The target was a DUF1033 family protein from Planococcaceae, with the sequence: MEWNWNKTSINLPYSYENLKTLLDTICKKENEFPQVDFCMWCDNLTMAWDEEDLDDQDQLAFGIARDIEAQWDLYWYEFYSHEQLRKMDLTKLEFPPDWFKEFAVELAEK

Its site was a largely helical surface that mixed acidic and hydrophobic side chains, bordered by the N-terminal loop. The binder was a nanobody (VHH), with the starting sequence: QGQLVESGGGLVQPGGSLRLSCADAGDLFGVLASAWYRQAPGKERELVARINGMGIINYADFVKGRFTISRDNAKSTLYLQMNSLKPEDTAMYYCARRPVGPRDPGRSYYWGQGTRVTVSA

All structures and outcomes were computed rather than measured, each effect coming from a comparison of scores for predicted interfaces. Residues were numbered sequentially along each chain, not by an antibody scheme. Each trial changed the baseline, meaning the best binder up to that point.

## Trial 1: Positions 53 and 104

G53R in CDR2 and D104N in CDR3 gave a design inferior to the baseline by the score. Binder Gly53 and Asp104 had made backbone hydrogen bonds to target Asp73 and Arg66, respectively. The variant could not be placed reliably. Arginine may have been too bulky for the glycine's position, although the loss of charge at 104 could also have mattered.

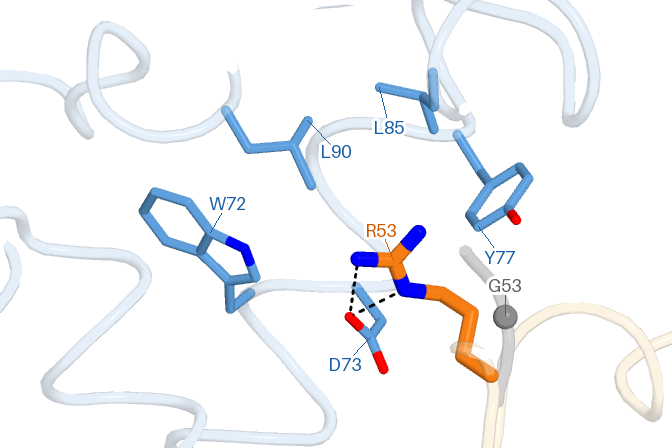
G53R is shown near target Trp72, Asp73 and Tyr77, with the old side chain gray, the new one orange and target residues blue. Throughout, dashed lines are the polar contacts of just the one model drawn; the text follows the consensus of the predictions, so the two can differ.

## Trial 2: Positions 50 and 58

The CDR2 pair R50N and N58S also scored as inferior. Binder Arg50 had formed a salt bridge with target Asp43 and lain against Met47, while binder Asn58 had touched target Trp3 and hydrogen-bonded to Asn6. No dependable pose emerged, but a short, neutral asparagine could not have supplied the salt bridge, and serine may have lacked the reach of Asn58.

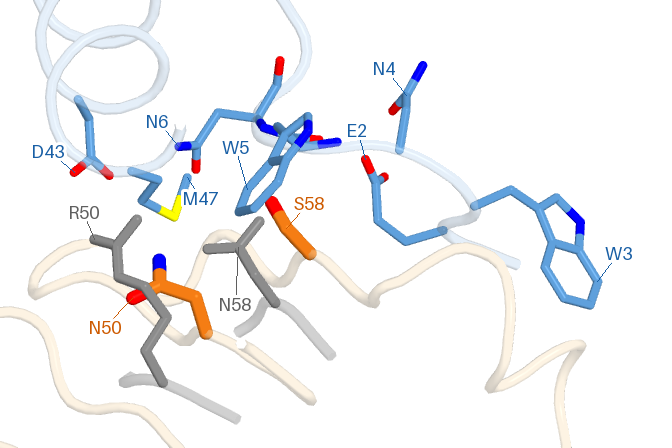
R50N and N58S are shown with target Trp3, Asn6, Asp43 and Met47.

## Trial 3: Positions 53 and 107

With G53A in CDR2 and R107S in CDR3, the design was superior by the score and became the baseline. Binder Ala53 rested against target Asp73 and Tyr77, and its backbone bonded to Tyr77 and His82 instead of Asp73. Binder Ser107 gave up the arginine's salt bridge to target Glu51 but kept the backbone bond to Arg66.

The pose shifted as well. Binder Asn52 gained hydrogen bonds to target Asn6 and Asp43, and binder Val31 reached target Asp73. Binder Leu28 drew back from target Leu74, as did binder Met54 from target Trp72 and Leu85. The new seating may explain the gain, which could not be assigned to either change alone.

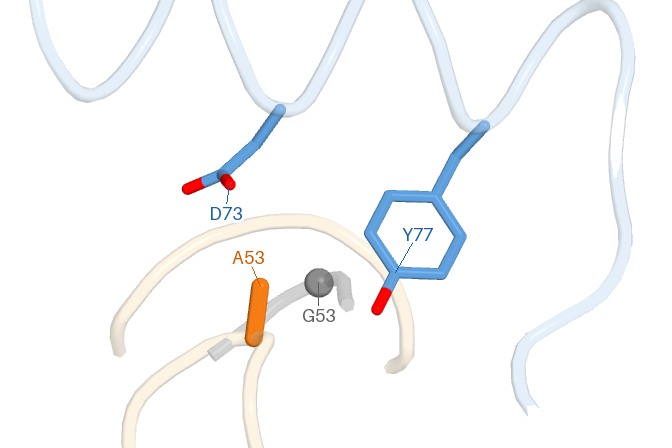
G53A is shown beside target Asp73 and Tyr77.

## Trial 4: Positions 103 and 105

R103K and P105Q, both in CDR3, proved far inferior to the new baseline. Binder Arg103 had formed salt bridges with target Asp67 and Glu106, despite lying near the like charge of Arg66. Binder Pro105 had no lasting contact. The variant's placement was uncertain. Since lysine preserved the charge, the cause may have been its different shape or the loss of proline's restraint on the loop.

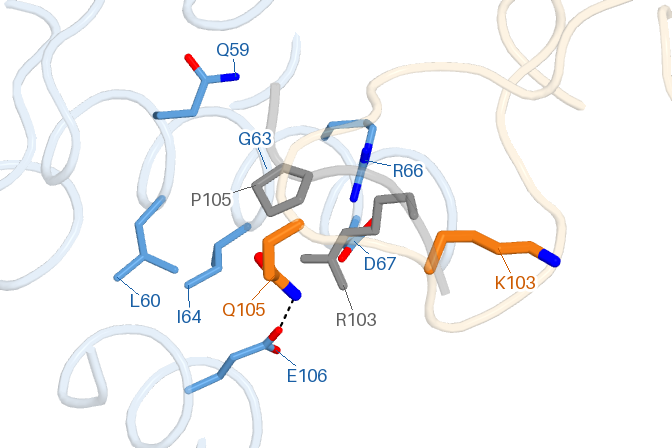
R103K and P105Q are shown with target Gln59, Arg66, Asp67 and Glu106.

## Trial 5: Positions 28 and 105

Pairing L28V in CDR1 with P105Q likewise gave a far inferior score. Binder Leu28 had only grazed target Leu74, and the variant had no trustworthy pose, so contacts explained little. A second setback involving P105Q suggested that the proline helped shape CDR3, although it was never replaced alone.

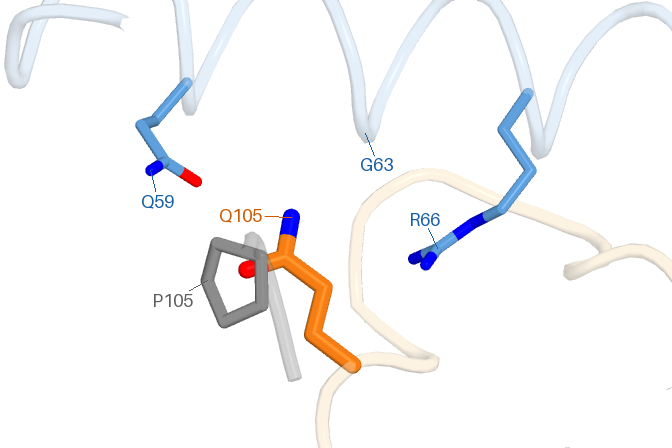
P105Q is shown near target Gln59, Gly63 and Arg66, with the variant laid onto the earlier pose.

## Trial 6: Positions 31 and 58

The design carrying V31F in CDR1 and N58S in CDR2 was markedly inferior. Binder Val31 had nestled against target Asp73, Leu74 and Tyr77. Binder Asn58 had lain along target Trp3 and Asn4, bonding to the latter's backbone. No clear binding arrangement was predicted. Phenylalanine may have overfilled the valine's space, and serine may have loosened the hold on the target's N-terminal loop.

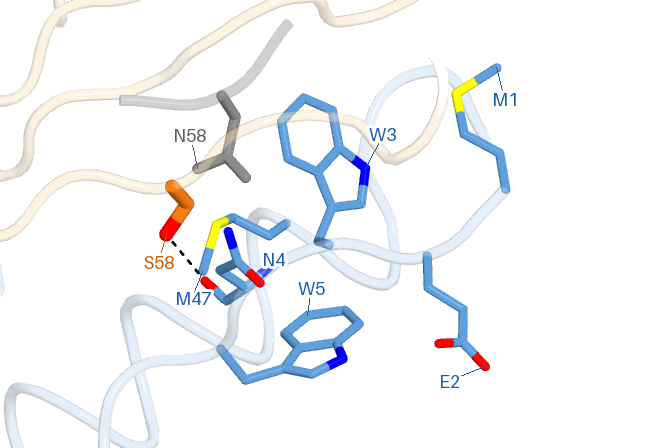
N58S is shown with target Met1 through Trp5 and Met47.

## Trial 7: Positions 106 and 109

By the score, the CDR3 changes G106A and Y109R were far inferior. Binder Gly106 had merely brushed target Gln59, and binder Tyr109 had no consistent partner. The variant could not be positioned with confidence, and these sparse contacts did not account for so large a drop.

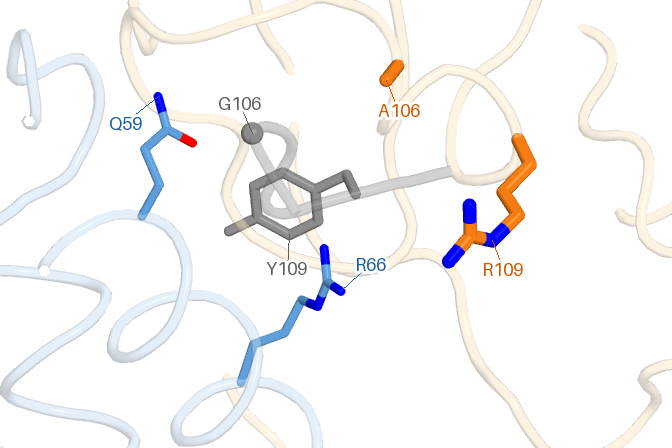
G106A and Y109R are shown near target Gln59 and Arg66, with the variant overlaid on the earlier pose.

## Trial 8: Positions 30 and 107

G30H in CDR1 and S107D in CDR3 left the design greatly inferior to the baseline. Both binder residues had bonded through their backbones, Gly30 to target His82 and Ser107 to target Arg66. The new pose was unresolved. Backbone bonds depend on loop shape, which a ring in place of glycine or an added negative charge might have disturbed.

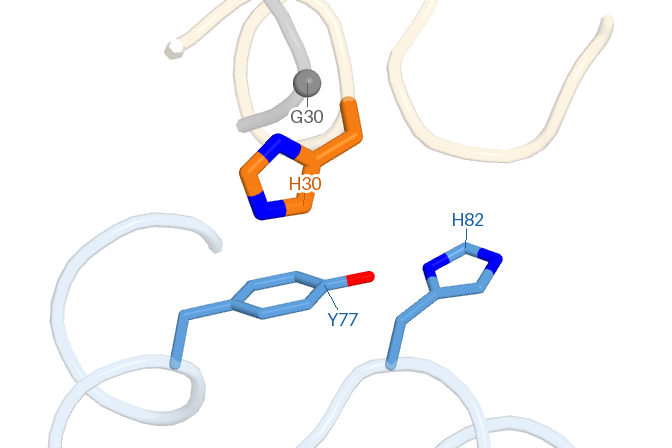
G30H is shown beside target Tyr77 and His82.

## Trial 9: Positions 28 and 103

A far inferior score followed L28Y in CDR1 and R103N in CDR3. Binder Leu28 had been at the fringe of target Leu74, whereas binder Arg103 had paired with target Asp67 and Glu106. Asparagine could not form those salt bridges, but without a reliable pose their loss could not be separated from the effect of tyrosine's bulk.

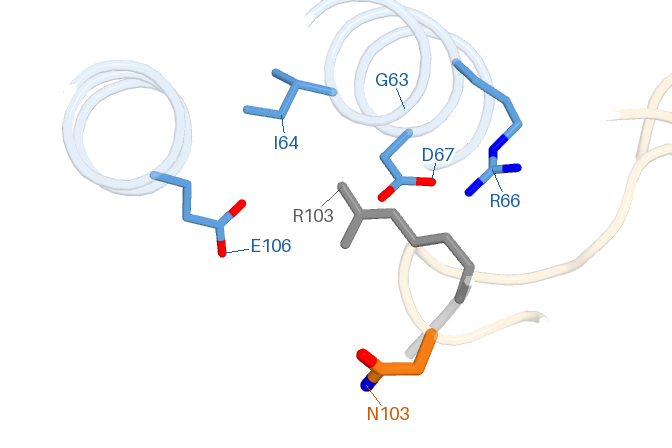
R103N is shown with target Arg66, Asp67 and Glu106.

## Trial 10: Positions 29 and 53

F29I in CDR1, together with the reversion A53G in CDR2, was far superior by the score, and both changes were carried forward. Neither phenylalanine nor isoleucine at binder position 29 touched the target consistently. Binder Gly53 kept the backbone bond to target Tyr77 but lost alanine's packing and its bond to target His82.

Elsewhere, binder framework Arg45 gained a salt bridge with target Glu51, and binder Met54 returned to target Trp72. Isoleucine may have adjusted CDR1 from within, or glycine may have let CDR2 settle differently. The trial did not distinguish these possibilities.

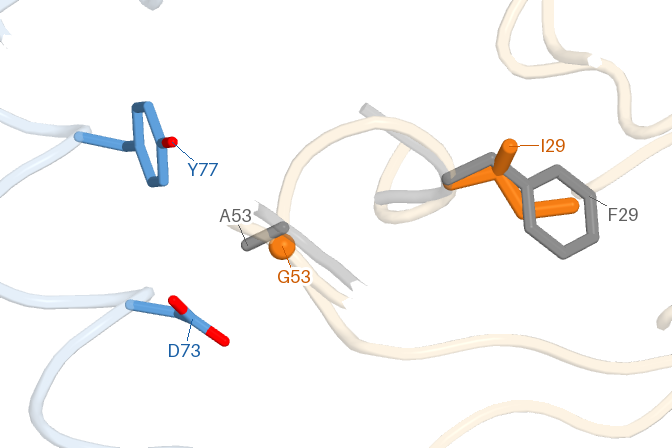
F29I and A53G are shown with target Asp73 and Tyr77.

## Trial 11: Positions 32 and 50

Against this baseline, L32I in CDR1 and R50L in CDR2 were far inferior. Binder Leu32 had covered target Ala70 and Leu74, and binder Arg50 had still engaged target Asp43 and Met47. As in trial 2, a variant lacking this arginine had no convincing pose, which suggested that the salt bridge mattered. Isoleucine's branching near the backbone may also have fitted poorly.

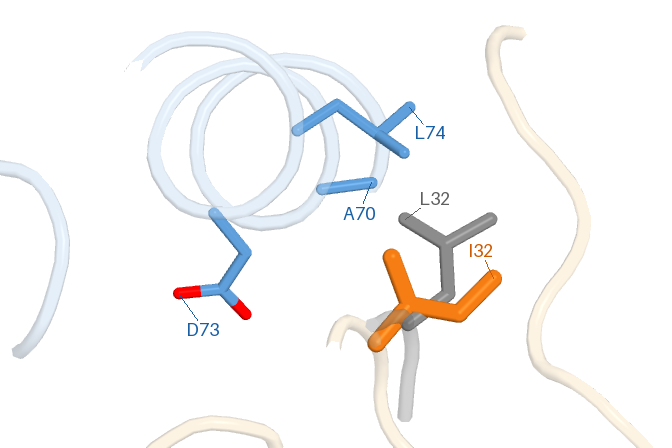
L32I is shown beside target Ala70, Asp73 and Leu74.

## Trial 12: Positions 31 and 98

V31I in CDR1 combined with R98P in CDR3 scored as sharply inferior. Binder Ile31 kept the valine's partners. Binder Pro98 still touched target Arg66 and Ala70 but lost the arginine's salt bridges to target Asp43 and Glu69 and its hydrogen bond to Thr46. The binder framework also lost contacts with target Glu51 and His82, while binder Asp61 and Tyr109 gained packing against target Met1 and Arg66, respectively. Loss of the arginine's polar network seemed the likeliest cause, though it was not isolated.

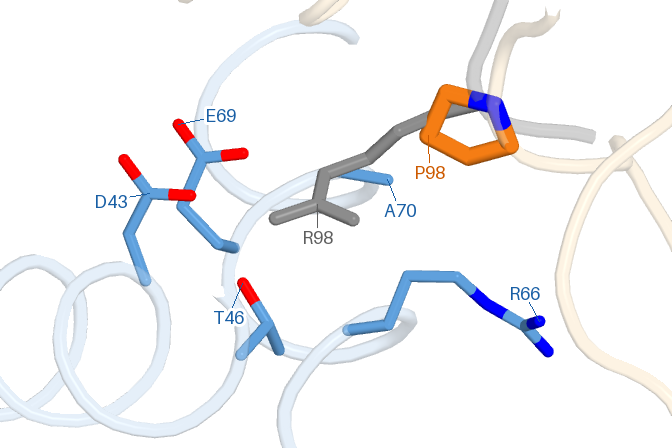
R98P is shown with target Asp43, Thr46, Arg66, Glu69 and Ala70.

## Trial 13: Positions 103 and 108

The CDR3 changes R103M and S108D produced a far inferior design. In this baseline, binder Arg103 had leaned on target Phe103, and binder Ser108 on target Phe62. The variant's pose was too uncertain to interpret. Aspartate may have been unfavorable beside an aromatic ring on an already acidic surface.

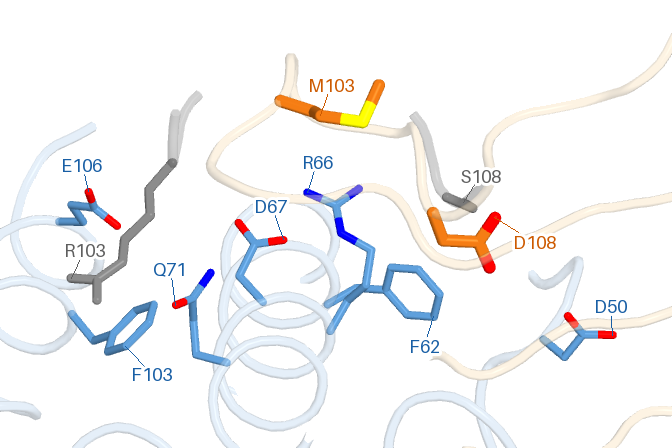
R103M and S108D are shown near target Asp50, Phe62, Arg66 and Phe103, with the variant laid onto the earlier pose.

## Trial 14: Positions 57 and 109

With I57F in CDR2 and Y109F in CDR3, the score was greatly inferior. Binder Phe57 preserved the backbone bond to target Asn4, while binder Phe109 lost the tyrosine's faint contact with target Asp50. Binder Met54 also parted from target Trp72. That may have contributed, but these modest differences did not fully explain the result.

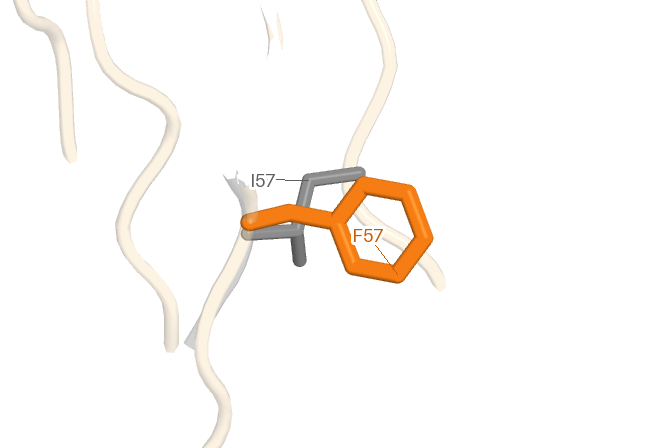
I57F is shown with no target residue close enough to be drawn.

## Trial 15: Positions 99 and 107

P99D and S107A in CDR3 were far inferior to the baseline. Binder Pro99 had pressed against target Arg66, which the aspartate scarcely reached despite its complementary charge. Binder Ala107 retained the backbone bond to that arginine, but binder Tyr37 lost its packing against target Glu51. Proline's ring and rigidity may have suited this spot better than a charge, although removal of the serine hydroxyl could also have contributed.

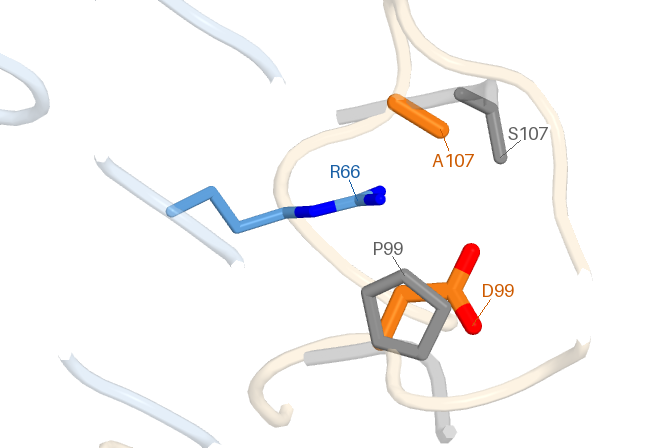
P99D and S107A are shown beside target Arg66.

## Trial 16: Positions 58 and 106

Introducing N58K in CDR2 and G106V in CDR3 made the design markedly inferior. Binder Asn58 had fitted against target Trp3 and bonded to the backbone of Asn4, while binder Gly106 had no stable contact. As with both N58S variants, no reliable pose was found, consistent with a preference for asparagine's size and amide group beside the target's N-terminal loop.

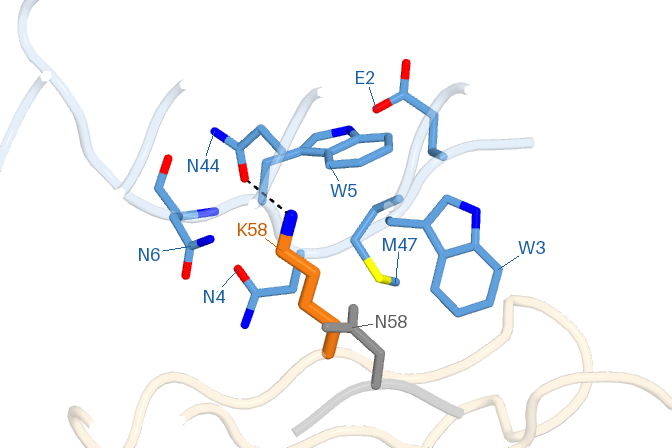
N58K is shown with target Trp3, Asn4, Asn6 and Met47.

## Trial 17: Positions 103 and 106

R103S and G106N in CDR3 were about level with the baseline by the score and were not retained. Binder Ser103 exchanged the arginine's packing against target Phe103 for a hydrogen bond to target Arg66, possibly an even trade. Binder Asn106 lightly touched target Gln59, where glycine had no steady partner. Neither original residue was therefore indispensable in this baseline, a reason for caution in blaming earlier setbacks on these positions.

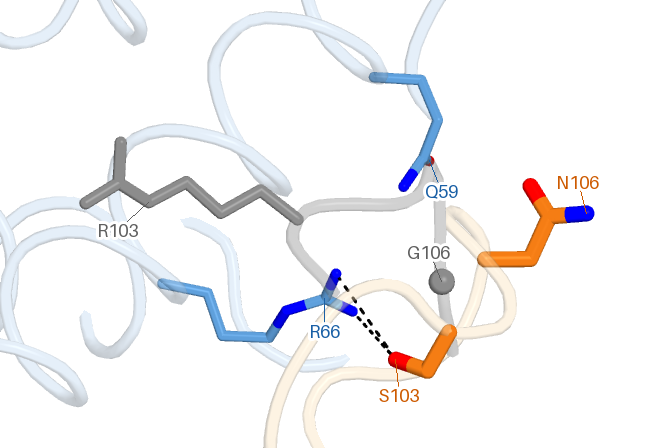
R103S and G106N are shown near target Gln59 and Arg66, with the old binder laid onto the new pose.

## Trial 18: Positions 31 and 108

The combination of V31Y in CDR1 and S108T in CDR3 was far inferior. Binder Thr108 stayed against target Phe62. Binder Tyr31 kept target Tyr77 and reached His82 but left Asp73 and Leu74. The links from binder Arg45 to target Glu51 and from binder Met54 to target Trp72 also disappeared. Together with V31F, this suggested that an aromatic ring fitted the valine's niche poorly.

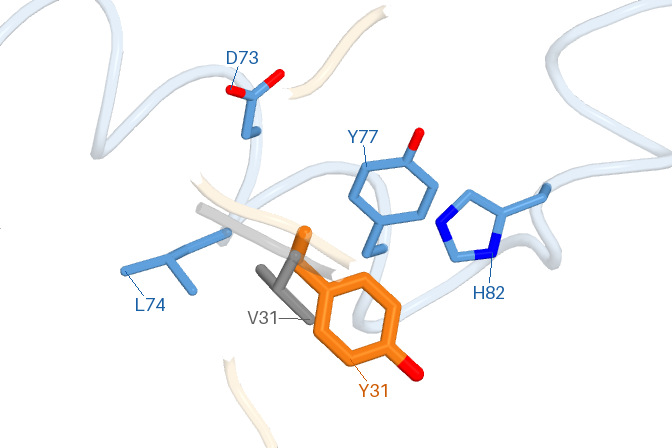
V31Y is shown with target Asp73, Leu74, Tyr77 and His82.

## Trial 19: Positions 54 and 57

M54F and I57A, both in CDR2, scored as greatly inferior. Binder Phe54 kept the methionine's contacts with target Met40 and Trp72 and added Leu90, but binder Ala57 lost the backbone bond to target Asn4. Binder Gly30, Asn52 and Ile56 also lost their respective contacts with target His82, Asp43 and Asn4. The extra hydrophobic contact apparently did not offset the disruption around it.

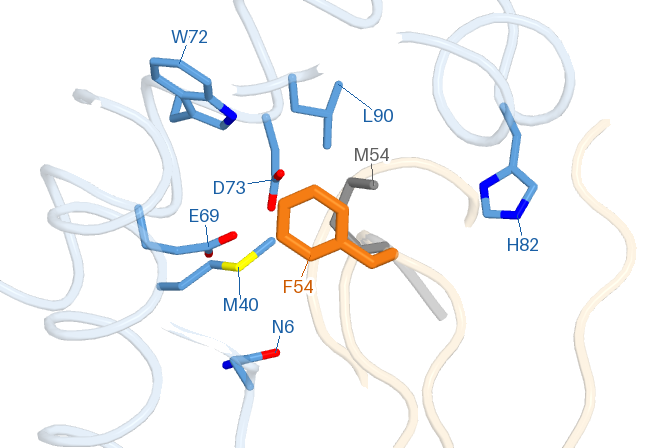
M54F is shown with target Met40, Trp72, His82 and Leu90.

## The best design

The best design came from trial 10. It differed from the start only by F29I and R107S, was far superior to it by the score, and had a confidently predicted interface.

Its sequence was: QGQLVESGGGLVQPGGSLRLSCADAGDLIGVLASAWYRQAPGKERELVARINGMGIINYADFVKGRFTISRDNAKSTLYLQMNSLKPEDTAMYYCARRPVGPRDPGSSYYWGQGTRVTVSA

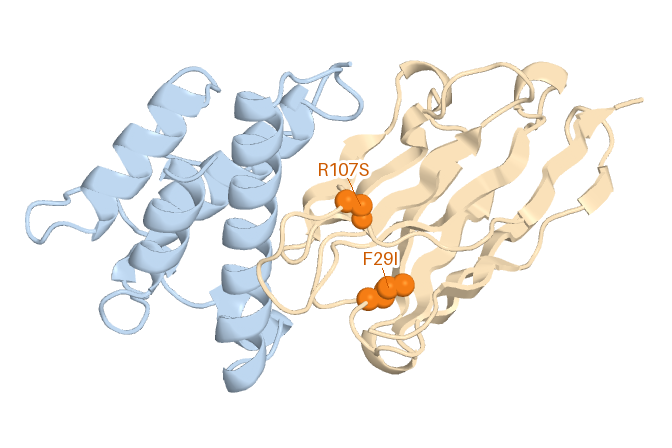
The whole final complex is shown with the target pale blue, the binder pale orange and the side chains that differ from the start as orange spheres.

## What the target favored

The predictions favored arginines at binder positions 50 and 98, both pairing with target Asp43 and the latter also with Glu69. Beside them, the aliphatic binder residues Val31 and Leu32 covered the target helix from Ala70 to Tyr77, and the flexible binder Met54 lay against target Met40 and Trp72. The target's N-terminal loop was held by binder Leu47 and Ile56, the amides Asn52 and Asn58, and the backbone of Ile57. Binder framework Tyr37 and Arg45 met the acidic target loop at Asp50 and Glu51.

Around target Phe62 and Arg66, the favored binder used compact, uncharged residues: Pro99, Ser107 and Ser108. It also had glycines at 30 and 53, bonding through their backbones, and isoleucine at 29, where any benefit was probably indirect. Binder positions 103 and 106 tolerated serine and asparagine together.

Because all changes came in pairs, preferences at single positions remained inferences. Within that limit, the predictions favored binders that avoided removing Arg50 or Arg98, replacing Asn58 or Pro105, placing aromatic rings at 31, 54 or 57, or introducing aspartate at 99, 107 or 108.